The starting design is a nanobody against small ribosomal subunit protein bS20 from a SAR202 cluster bacterium.

Target: MPSAKSTRVSENRRKRKAPILTQTRNYVKKARILIKDGNFDDAKKAVMAAEKSLDKAAQKGVVHKGNAARRKSRLAKQLNDLVKAG

Starting nanobody: QVQLQESGGGLVQAGGSLRLSCAASGNTSLIIIMGWYRQAPGKEREFVASIFRSGSAFYADSVKGRFTISRDNAKNTVYLQMNSLKPEDTAVYYCAVRARVRPGSSERTPYWGQGTQVTVSS

Predicted structure:
């Protein structure tokens, strides 16, 4: 178990970052829903918003830069696959 | 099930034009996107163009500015207007659609037409 001081600092950091993490998760979720529905124009806008939110979250240390890059790459691939008919 | 029927292929001289058509039948409400691929002898099948029901269209770099994809939603038909044709456009052109496996499903499956030959002579 971390010390009481270490636990309190970790909890305060988590509380300051929780809205950013929640917002990012919501943007990613919205992008995935729109991709699933096949609405390309709305899905593209949602993916761009999710990418911006992931970048901001990584810049602020809320998510690891590697994790943000993987999620952006996955969303971009899903969006690109949406335009393939075959 | 979705069935596709292409038409409009043929022989044309370089610089000429052709218009391909592909009519979809069956469970057409499940179709998400329609498009065209082509395969020349000895080469891999390659993407040419695709179009959503909304009219949003996408093209391979090799055909941008020369080919135009369009659709008639009432007829469930997709068209490829091919202008300024070159010998390297010679290929079998396949209509393709991607459709939901069933209503409400996120799972998608491709359906292919039989292909129509386009030959561009020098």
């Amino acid at each position: 178990m971390p010390s009481a001081k270490s636990t309190r600092v970790s909890e305060n950091r988590r509380k300051r970052k929780a809205p950013i993490l929640t917002q990012t998760r919501n943007y990613v979720k919205k992008a995935r829903i729109l991709i699933k529905d096949g609405n390309f124009d709305d899905a593209k806008k949602a993916v761009m918003a999710a990418e911006k939110s992931l970048d901001k979250a990584a810049q602020k240390g809320v998510v690891h830069k590697g994790n943000a890059a993987r999620r952006k790459s996955r969303l971009a691939k899903q969006l690109n696959d949406l335009v393939k008919a075959g | 099930q979705v069935q596709l029927q292409e038409s409009g292929g043929g022989l044309v001289q370089a610089g000429g034009s052709l218009r391909l058509s592909c009519a979809a039948s069956g469970n057409t409400s499940l179709i998400i996107i329609m498009g065209w691929y082509r395969q020349a002898p000895g080469k891999e099948r390659e993407f040419v163009a695709s179009i959503f029901r909304s009219g949003s269209a996408f093209y391979a770099d090799s055909v941008k500015g020369r080919f135009t994809i369009s659709r008639d939603n009432a007829k469930n038909t997709v068209y490829l207007q091919m202008n300024s044709l070159k010998p390297e456009d010679t290929a079998v052109y396949y209509c393709a659609v991607r459709a939901r496996v069933r209503p409400g499903s996120s799972e998608r499956t491709p359906y292919w037409g039989q292909g129509t030959q386009v030959t561009v002579s020098s």

All structures and binding effects described here are computed, and none has been measured. Numbering runs sequentially along each chain, without an antibody scheme.

The nanobody sits against the target's C-terminal end and a neighbouring helix. In CDR2, F52 and F58 meet target F40 and V83, while S50 hydrogen-bonds to the target's V83 backbone and S56 to its D41. Framework Y37 and CDR3 R98 hold the backbone of the target's tail, A85 and G86. Further along CDR3, R100, S106 and R108 reach target residues I35 to D37.

## Candidate 1

Q: What does A96S/R98L/R108I do in CDR3?

A: The predicted effect is strongly negative, and no reliable pose emerges. A96 lay against target A85, while the arginines hydrogen-bonded to the target's backbone at the tail and at I35 and K36. Leucine and isoleucine side chains cannot donate such bonds, a plausible cause, though no mutation is tested alone.

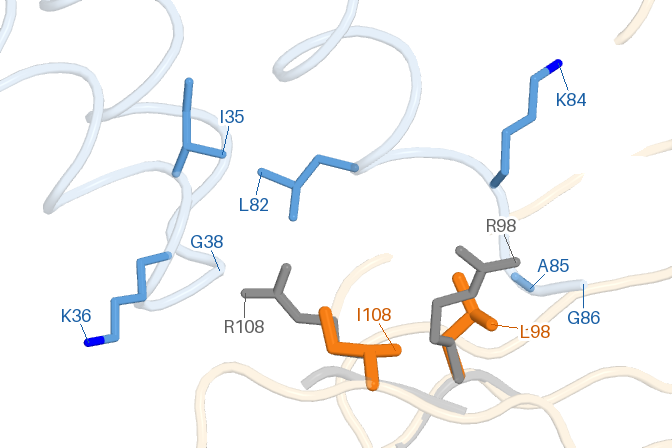
R98L and R108I overlaid on the earlier pose near target I35, K36, A85 and G86, with old side chains gray, new ones orange and target residues blue. Only one of the repeated predictions is pictured each time, with dashes for its possible hydrogen bonds; the text counts only contacts that most of the models share.

## Candidate 2

Q: How does I33V/S50A, shrinking residues in CDR1 and CDR2, fare?

A: The modelled interface improves. V33 keeps its contact with target A85 but withdraws from V83, and A50 gives up the hydrogen bond to the V83 backbone. Framework F47 now rests against that target valine, so the smaller pair may allow a better nonpolar fit. Both mutations are carried forward.

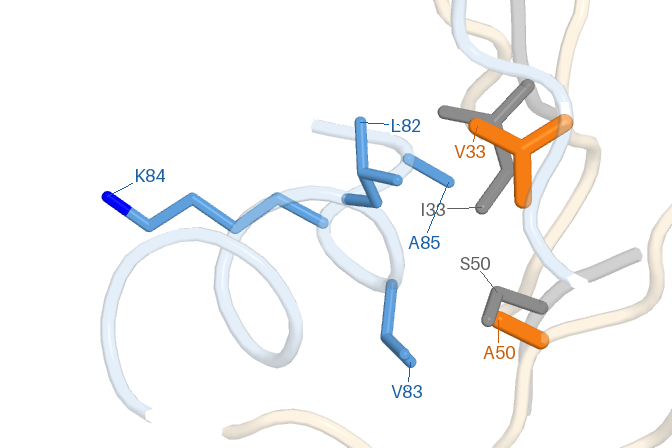
I33V and S50A beside target L82 to A85.

## Candidate 3

Q: Can CDR2 accommodate S54Y?

A: The predicted effect is sharply negative. In the best design so far, S54 hydrogen-bonds to target D41, whereas the variant cannot be placed with confidence. Tyrosine also has a hydroxyl, but at the end of a bulky ring, probably too far out to serve the same carboxylate.

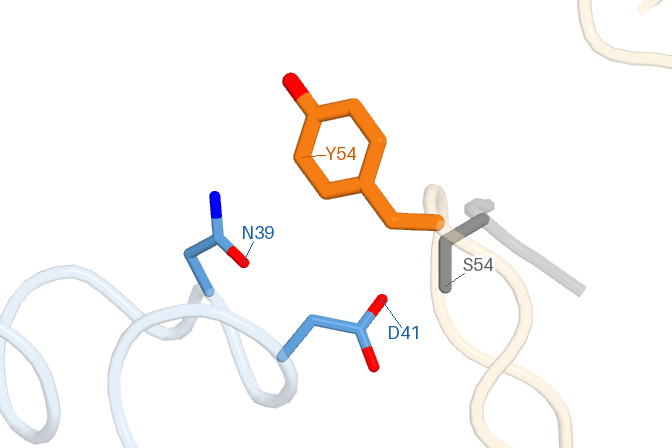
S54Y near target N39 and D41.

## Candidate 4

Q: What follows from R108Q/P110R in CDR3?

A: The modelled interface deteriorates greatly, leaving the pose uncertain. R108 had only been grazing the target around K36 and G38, and P110 lay against target G86. Losing proline's rigidity could unsettle the loop, but the two mutations cannot be separated.

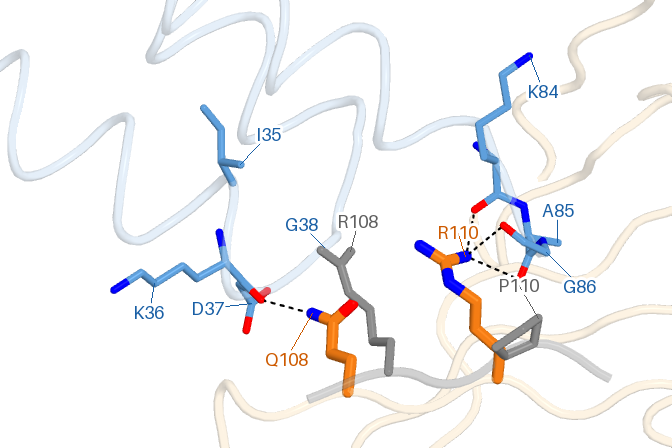
R108Q and P110R with target I35 to G38 and K84 to G86.

## Candidate 5

Q: What is the result of S54T/F58Q/S106P?

A: A large negative effect is predicted, with no dependable pose. The original residues bonded to target D41 (S54), covered F40 and V83 (F58), and touched K36 (S106). A polar amide over a hydrophobic patch and a proline constraining CDR3 are both possible causes.

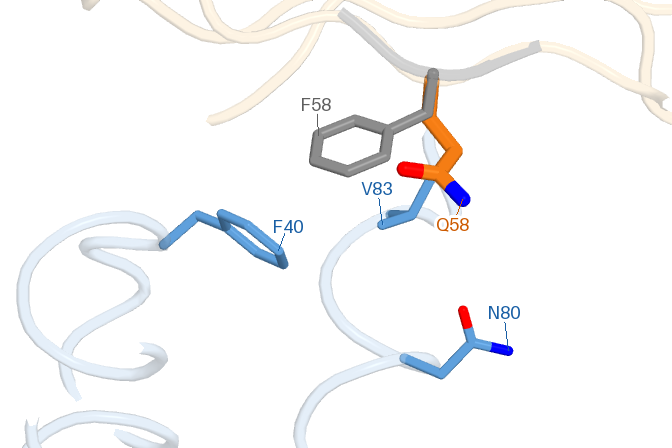
F58Q superimposed on the earlier pose, by target F40 and V83.

## Candidate 6

Q: How does I32Q/F58Q/A96W, touching each CDR, turn out?

A: The modelled interface deteriorates severely. Q32 gains a hydrogen bond to the target's D37 backbone, Q58 still meets F40 and V83, and W96 spreads from A85 onto V83 and K84. However, binder V33 loses target A85, and binder Y37 loses G86. The tryptophan may displace the tail, though Q58 could also be responsible.

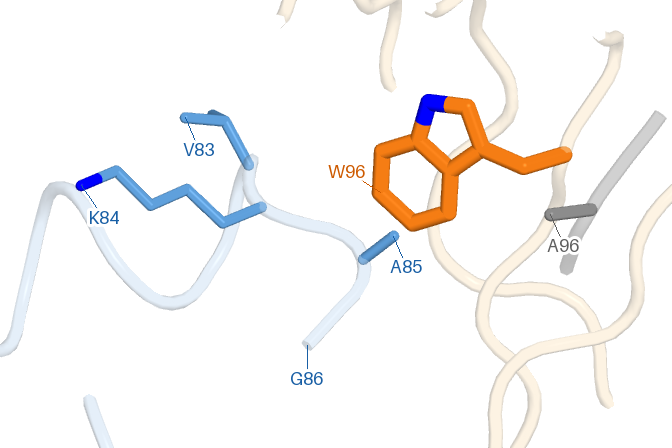
A96W against target V83 to G86.

## Candidate 7

Q: What does S106V alone do at the CDR3 contact with target K36?

A: Its predicted effect is negative. Valine touches target K36 just as serine did, so the contacts do not explain the result. A purely nonpolar group may be less comfortable beside this charged residue.

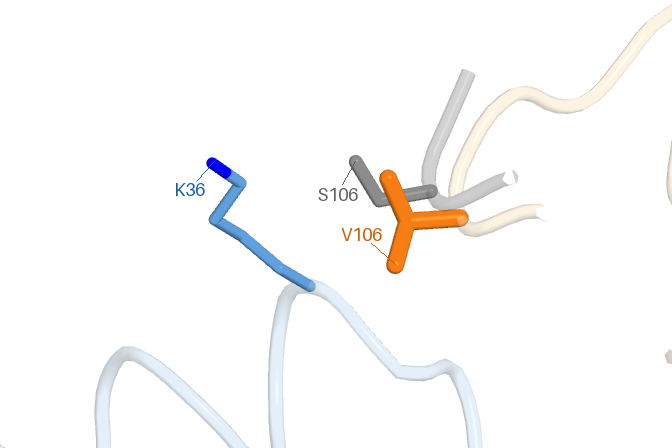
S106V next to target K36.

## Candidate 8

Q: What happens with R98K/S106T/R108Y in CDR3?

A: The predicted effect is positive. R98 bonded to the target's backbone from K84 to G86, while K98 bonds at D81 and K84, where its charge should suit the carbonyls ending the helix. Y108 replaces glancing contacts with hydrogen bonds to the target's K36 and G38 backbone, and T106 stays against K36.

Binder F47 and P110 gain target K84 and A85 respectively, although binder V33 loses A85 and Y37 loses G86. The mutations share the credit, and all are carried forward.

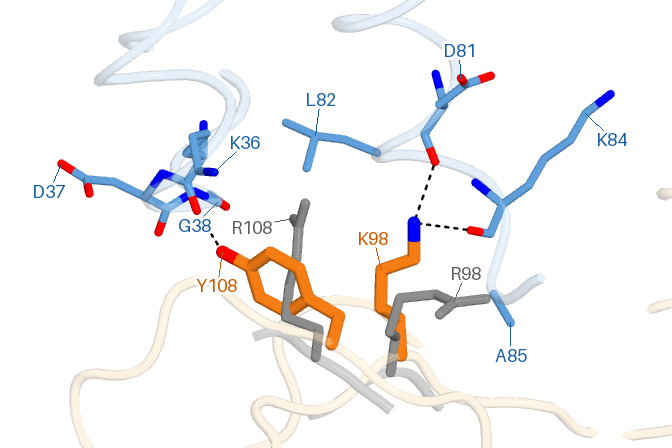
R98K and R108Y among target K36, G38, D81 and K84.

## Candidate 9

Q: A50S/T106Y restores a CDR2 serine and puts a ring in CDR3. What results?

A: The modelled interface deteriorates. S50 recovers its bond to the target's V83 backbone, Y106 keeps touching K36, and binder V33, A96 and R100 add contacts. Yet F47 leaves target V83 and P110 leaves A85. With candidate 2, this suggests that F47's fit may matter more than the serine's bond, though Y106 could contribute.

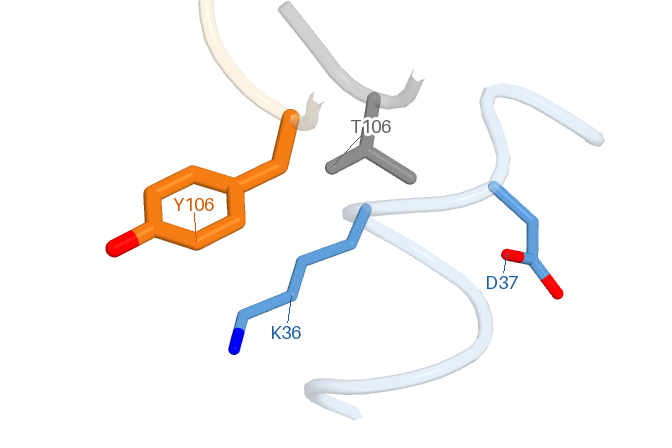
T106Y beside target K36 and D37.

## Candidate 10

Q: What comes of F58V, which trades a CDR2 ring for a short branched side chain?

A: The modelled interface improves. V58 still contacts target F40 and V83, binder S56 now meets F40 too, and K98 adds a bond to the target's L82 backbone. Valine seems to keep the patch nonpolar while letting its neighbours settle closer. F58V is carried forward.

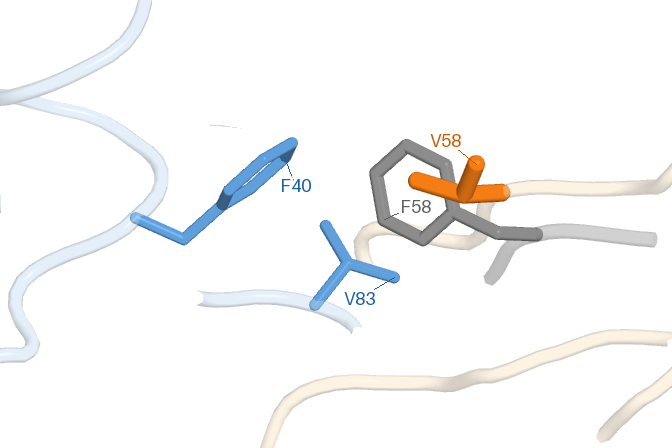
F58V facing target F40 and V83.

## Candidate 11

Q: How does F52L/S56N/V97F compare with the best design so far?

A: The predicted effect is heavily negative. F52 spanned target F40, L82 and V83, but leucine reaches only F40. N56 keeps the bond to target D41 while losing F40, and position 97 remains marginal to A85. Binder V33 gains target V83, but F47 loses it and V58 loses F40. Thinner hydrophobic coverage is the likely cost.

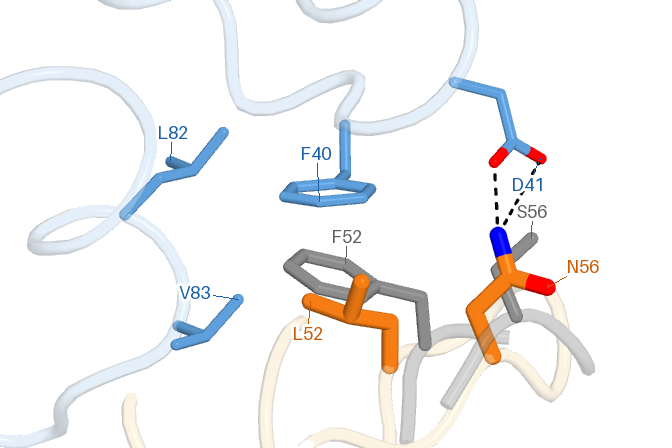
F52L and S56N with target F40, D41, L82 and V83.

## Candidate 12

Q: What does K98W/Y108E do in CDR3?

A: The modelled interface deteriorates drastically, and no trustworthy pose remains. K98 bonded to the target's backbone at D81, L82 and K84, and Y108 at K36 to G38. Tryptophan lacks lysine's flexible, charged tip, and glutamate cannot normally donate to carbonyls, so either mutation could remove an anchor.

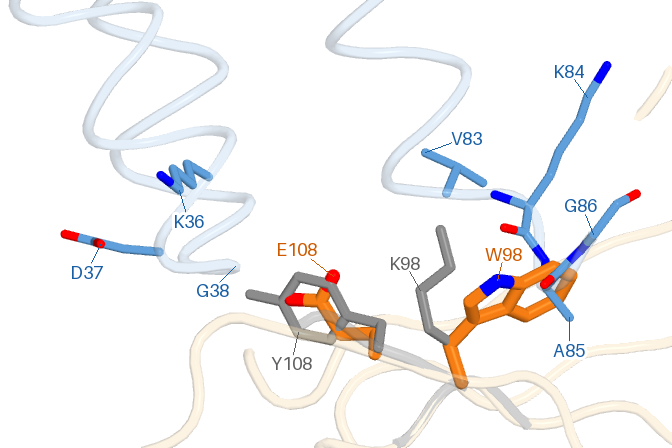
K98W and Y108E laid over the earlier pose, near target K36 to G38 and V83 to G86.

## Candidate 13

Q: What is the effect of F52Y/S56E/T106Q?

A: It is predicted to be strongly negative, with the binder's placement unresolved. S56 bonded to target D41, which glutamate would be expected to repel. Y52 adds a hydroxyl where F52 met nonpolar groups, and Q106 lengthens the residue beside target K36. Their separate contributions are unknown.

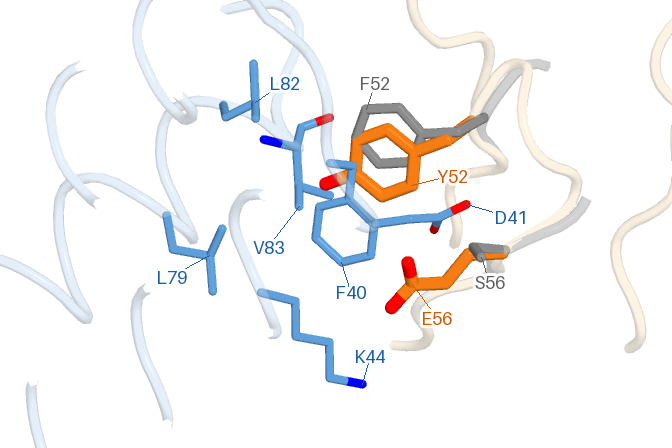
F52Y and S56E placed on the earlier pose, by target F40, D41, L82 and V83.

## Candidate 14

Q: How does the design respond to R100S in CDR3?

A: The modelled interface deteriorates steeply, and the pose becomes unreliable. R100 hydrogen-bonded to the backbone of target D37. Serine is probably too short to do so, and it removes a positive charge near that acidic residue.

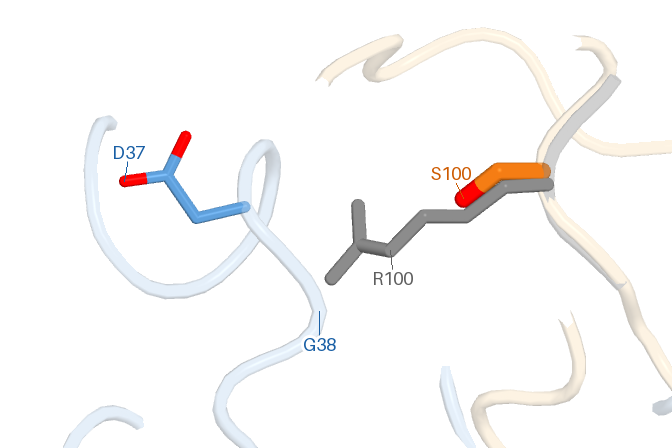
R100S near target D37 and G38.

## Candidate 15

Q: What does F52S do on its own?

A: The predicted effect is negative and large. Serine still touches target F40 and gains a bond to D41, while binder V33 picks up V83. However, position 52 loses target L82 and V83, and the new bond apparently cannot repay that lost hydrophobic contact.

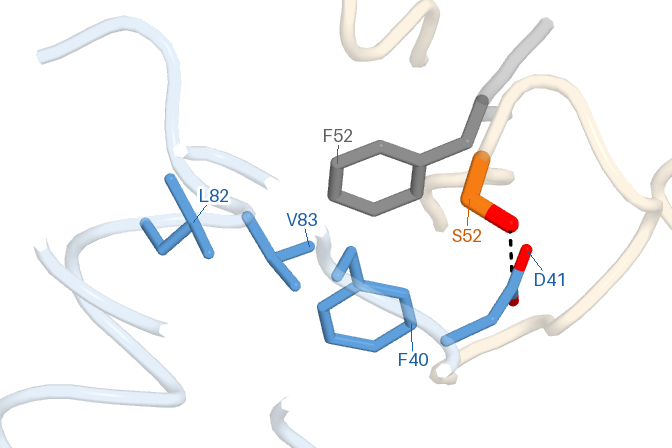
F52S among target F40, D41, L82 and V83.

## Candidate 16

Q: V33I/F52Y slightly enlarges residues in CDR1 and CDR2. With what result?

A: The modelled interface deteriorates badly, with no credible pose. V33 only brushed target L82 and V83, where F52 made full contact. The starting design accommodated I33, so suspicion falls on burying the tyrosine hydroxyl, although the pair may also crowd each other.

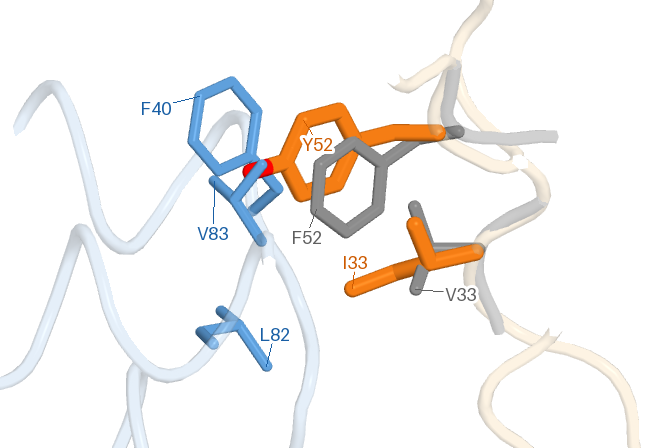
V33I and F52Y overlaid on the earlier pose at target F40, L82 and V83.

## Candidate 17

Q: What do the longer side chains of S54M/T106R bring?

A: Their predicted effect is negative. R106 keeps target K36 and forms a salt bridge with D37, but binder Y108 loses its bond to the D37 backbone. Methionine cannot retain S54's bond to target D41. These losses seem to outweigh the new charge pair.

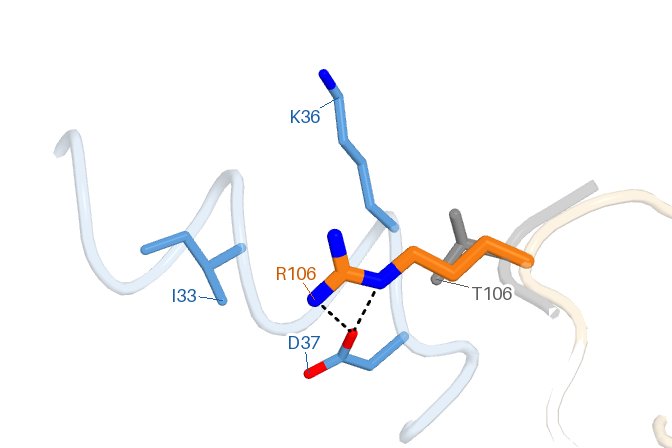
T106R near target K36 and D37.

## Candidate 18

Q: How does K98R/T106Y perform in CDR3?

A: The modelled interface deteriorates markedly. R98 retains the target's K84 backbone and A85 but misses lysine's bonds to D81 and L82. Y106 extends from target K36 onto D37, while Y108 loses its bonds to D37 and G38. Both anchors appear to loosen, so neither mutation alone can be blamed.

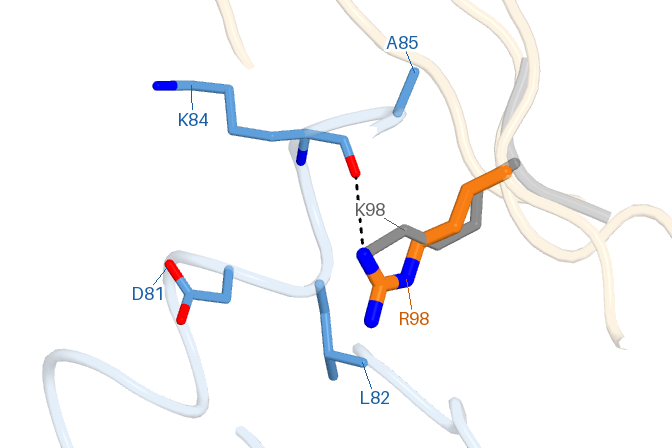
K98R beside target D81, L82, K84 and A85.

## What the target wants

The best design overall is candidate 10, carrying I33V/S50A/F58V/R98K/S106T/R108Y. Its modelled interface is confident and greatly improved over the start.

Final nanobody: QVQLQESGGGLVQAGGSLRLSCAASGNTSLIIVMGWYRQAPGKEREFVAAIFRSGSAVYADSVKGRFTISRDNAKNTVYLQMNSLKPEDTAVYYCAVKARVRPGSTEYTPYWGQGTQVTVSS

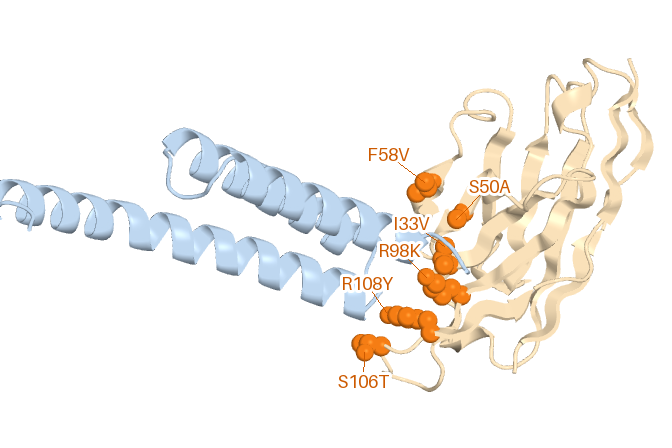
The final complex, with the target pale blue, the binder pale orange and side chains that differ from the start as orange spheres.

The predictions favor nonpolar cover for target F40, L82 and V83: phenylalanine at binder position 52, valine at 58 and F47 alongside, with V33 and A50 accepted as a pair. At the edge of this patch, they favor the small serines at binder positions 54 and 56, bonded to target D41.

Elsewhere they favor donors to the target's backbone: K98 for D81, L82 and K84, R100 for D37, Y108 for K36 to G38, and framework Y37 for A85, which P110 also contacts. A small polar residue at binder position 106 appears to suit target K36.

The clearest changes to avoid, each tested alone, are serine at binder position 52 or 100, tyrosine at 54 and valine at 106. Combined mutations also caution against other replacements for F52, bulk at 96 or 106, and acids at 56 or 108. An added hydrogen bond or salt bridge is not predicted to pay when established contacts are lost along the way.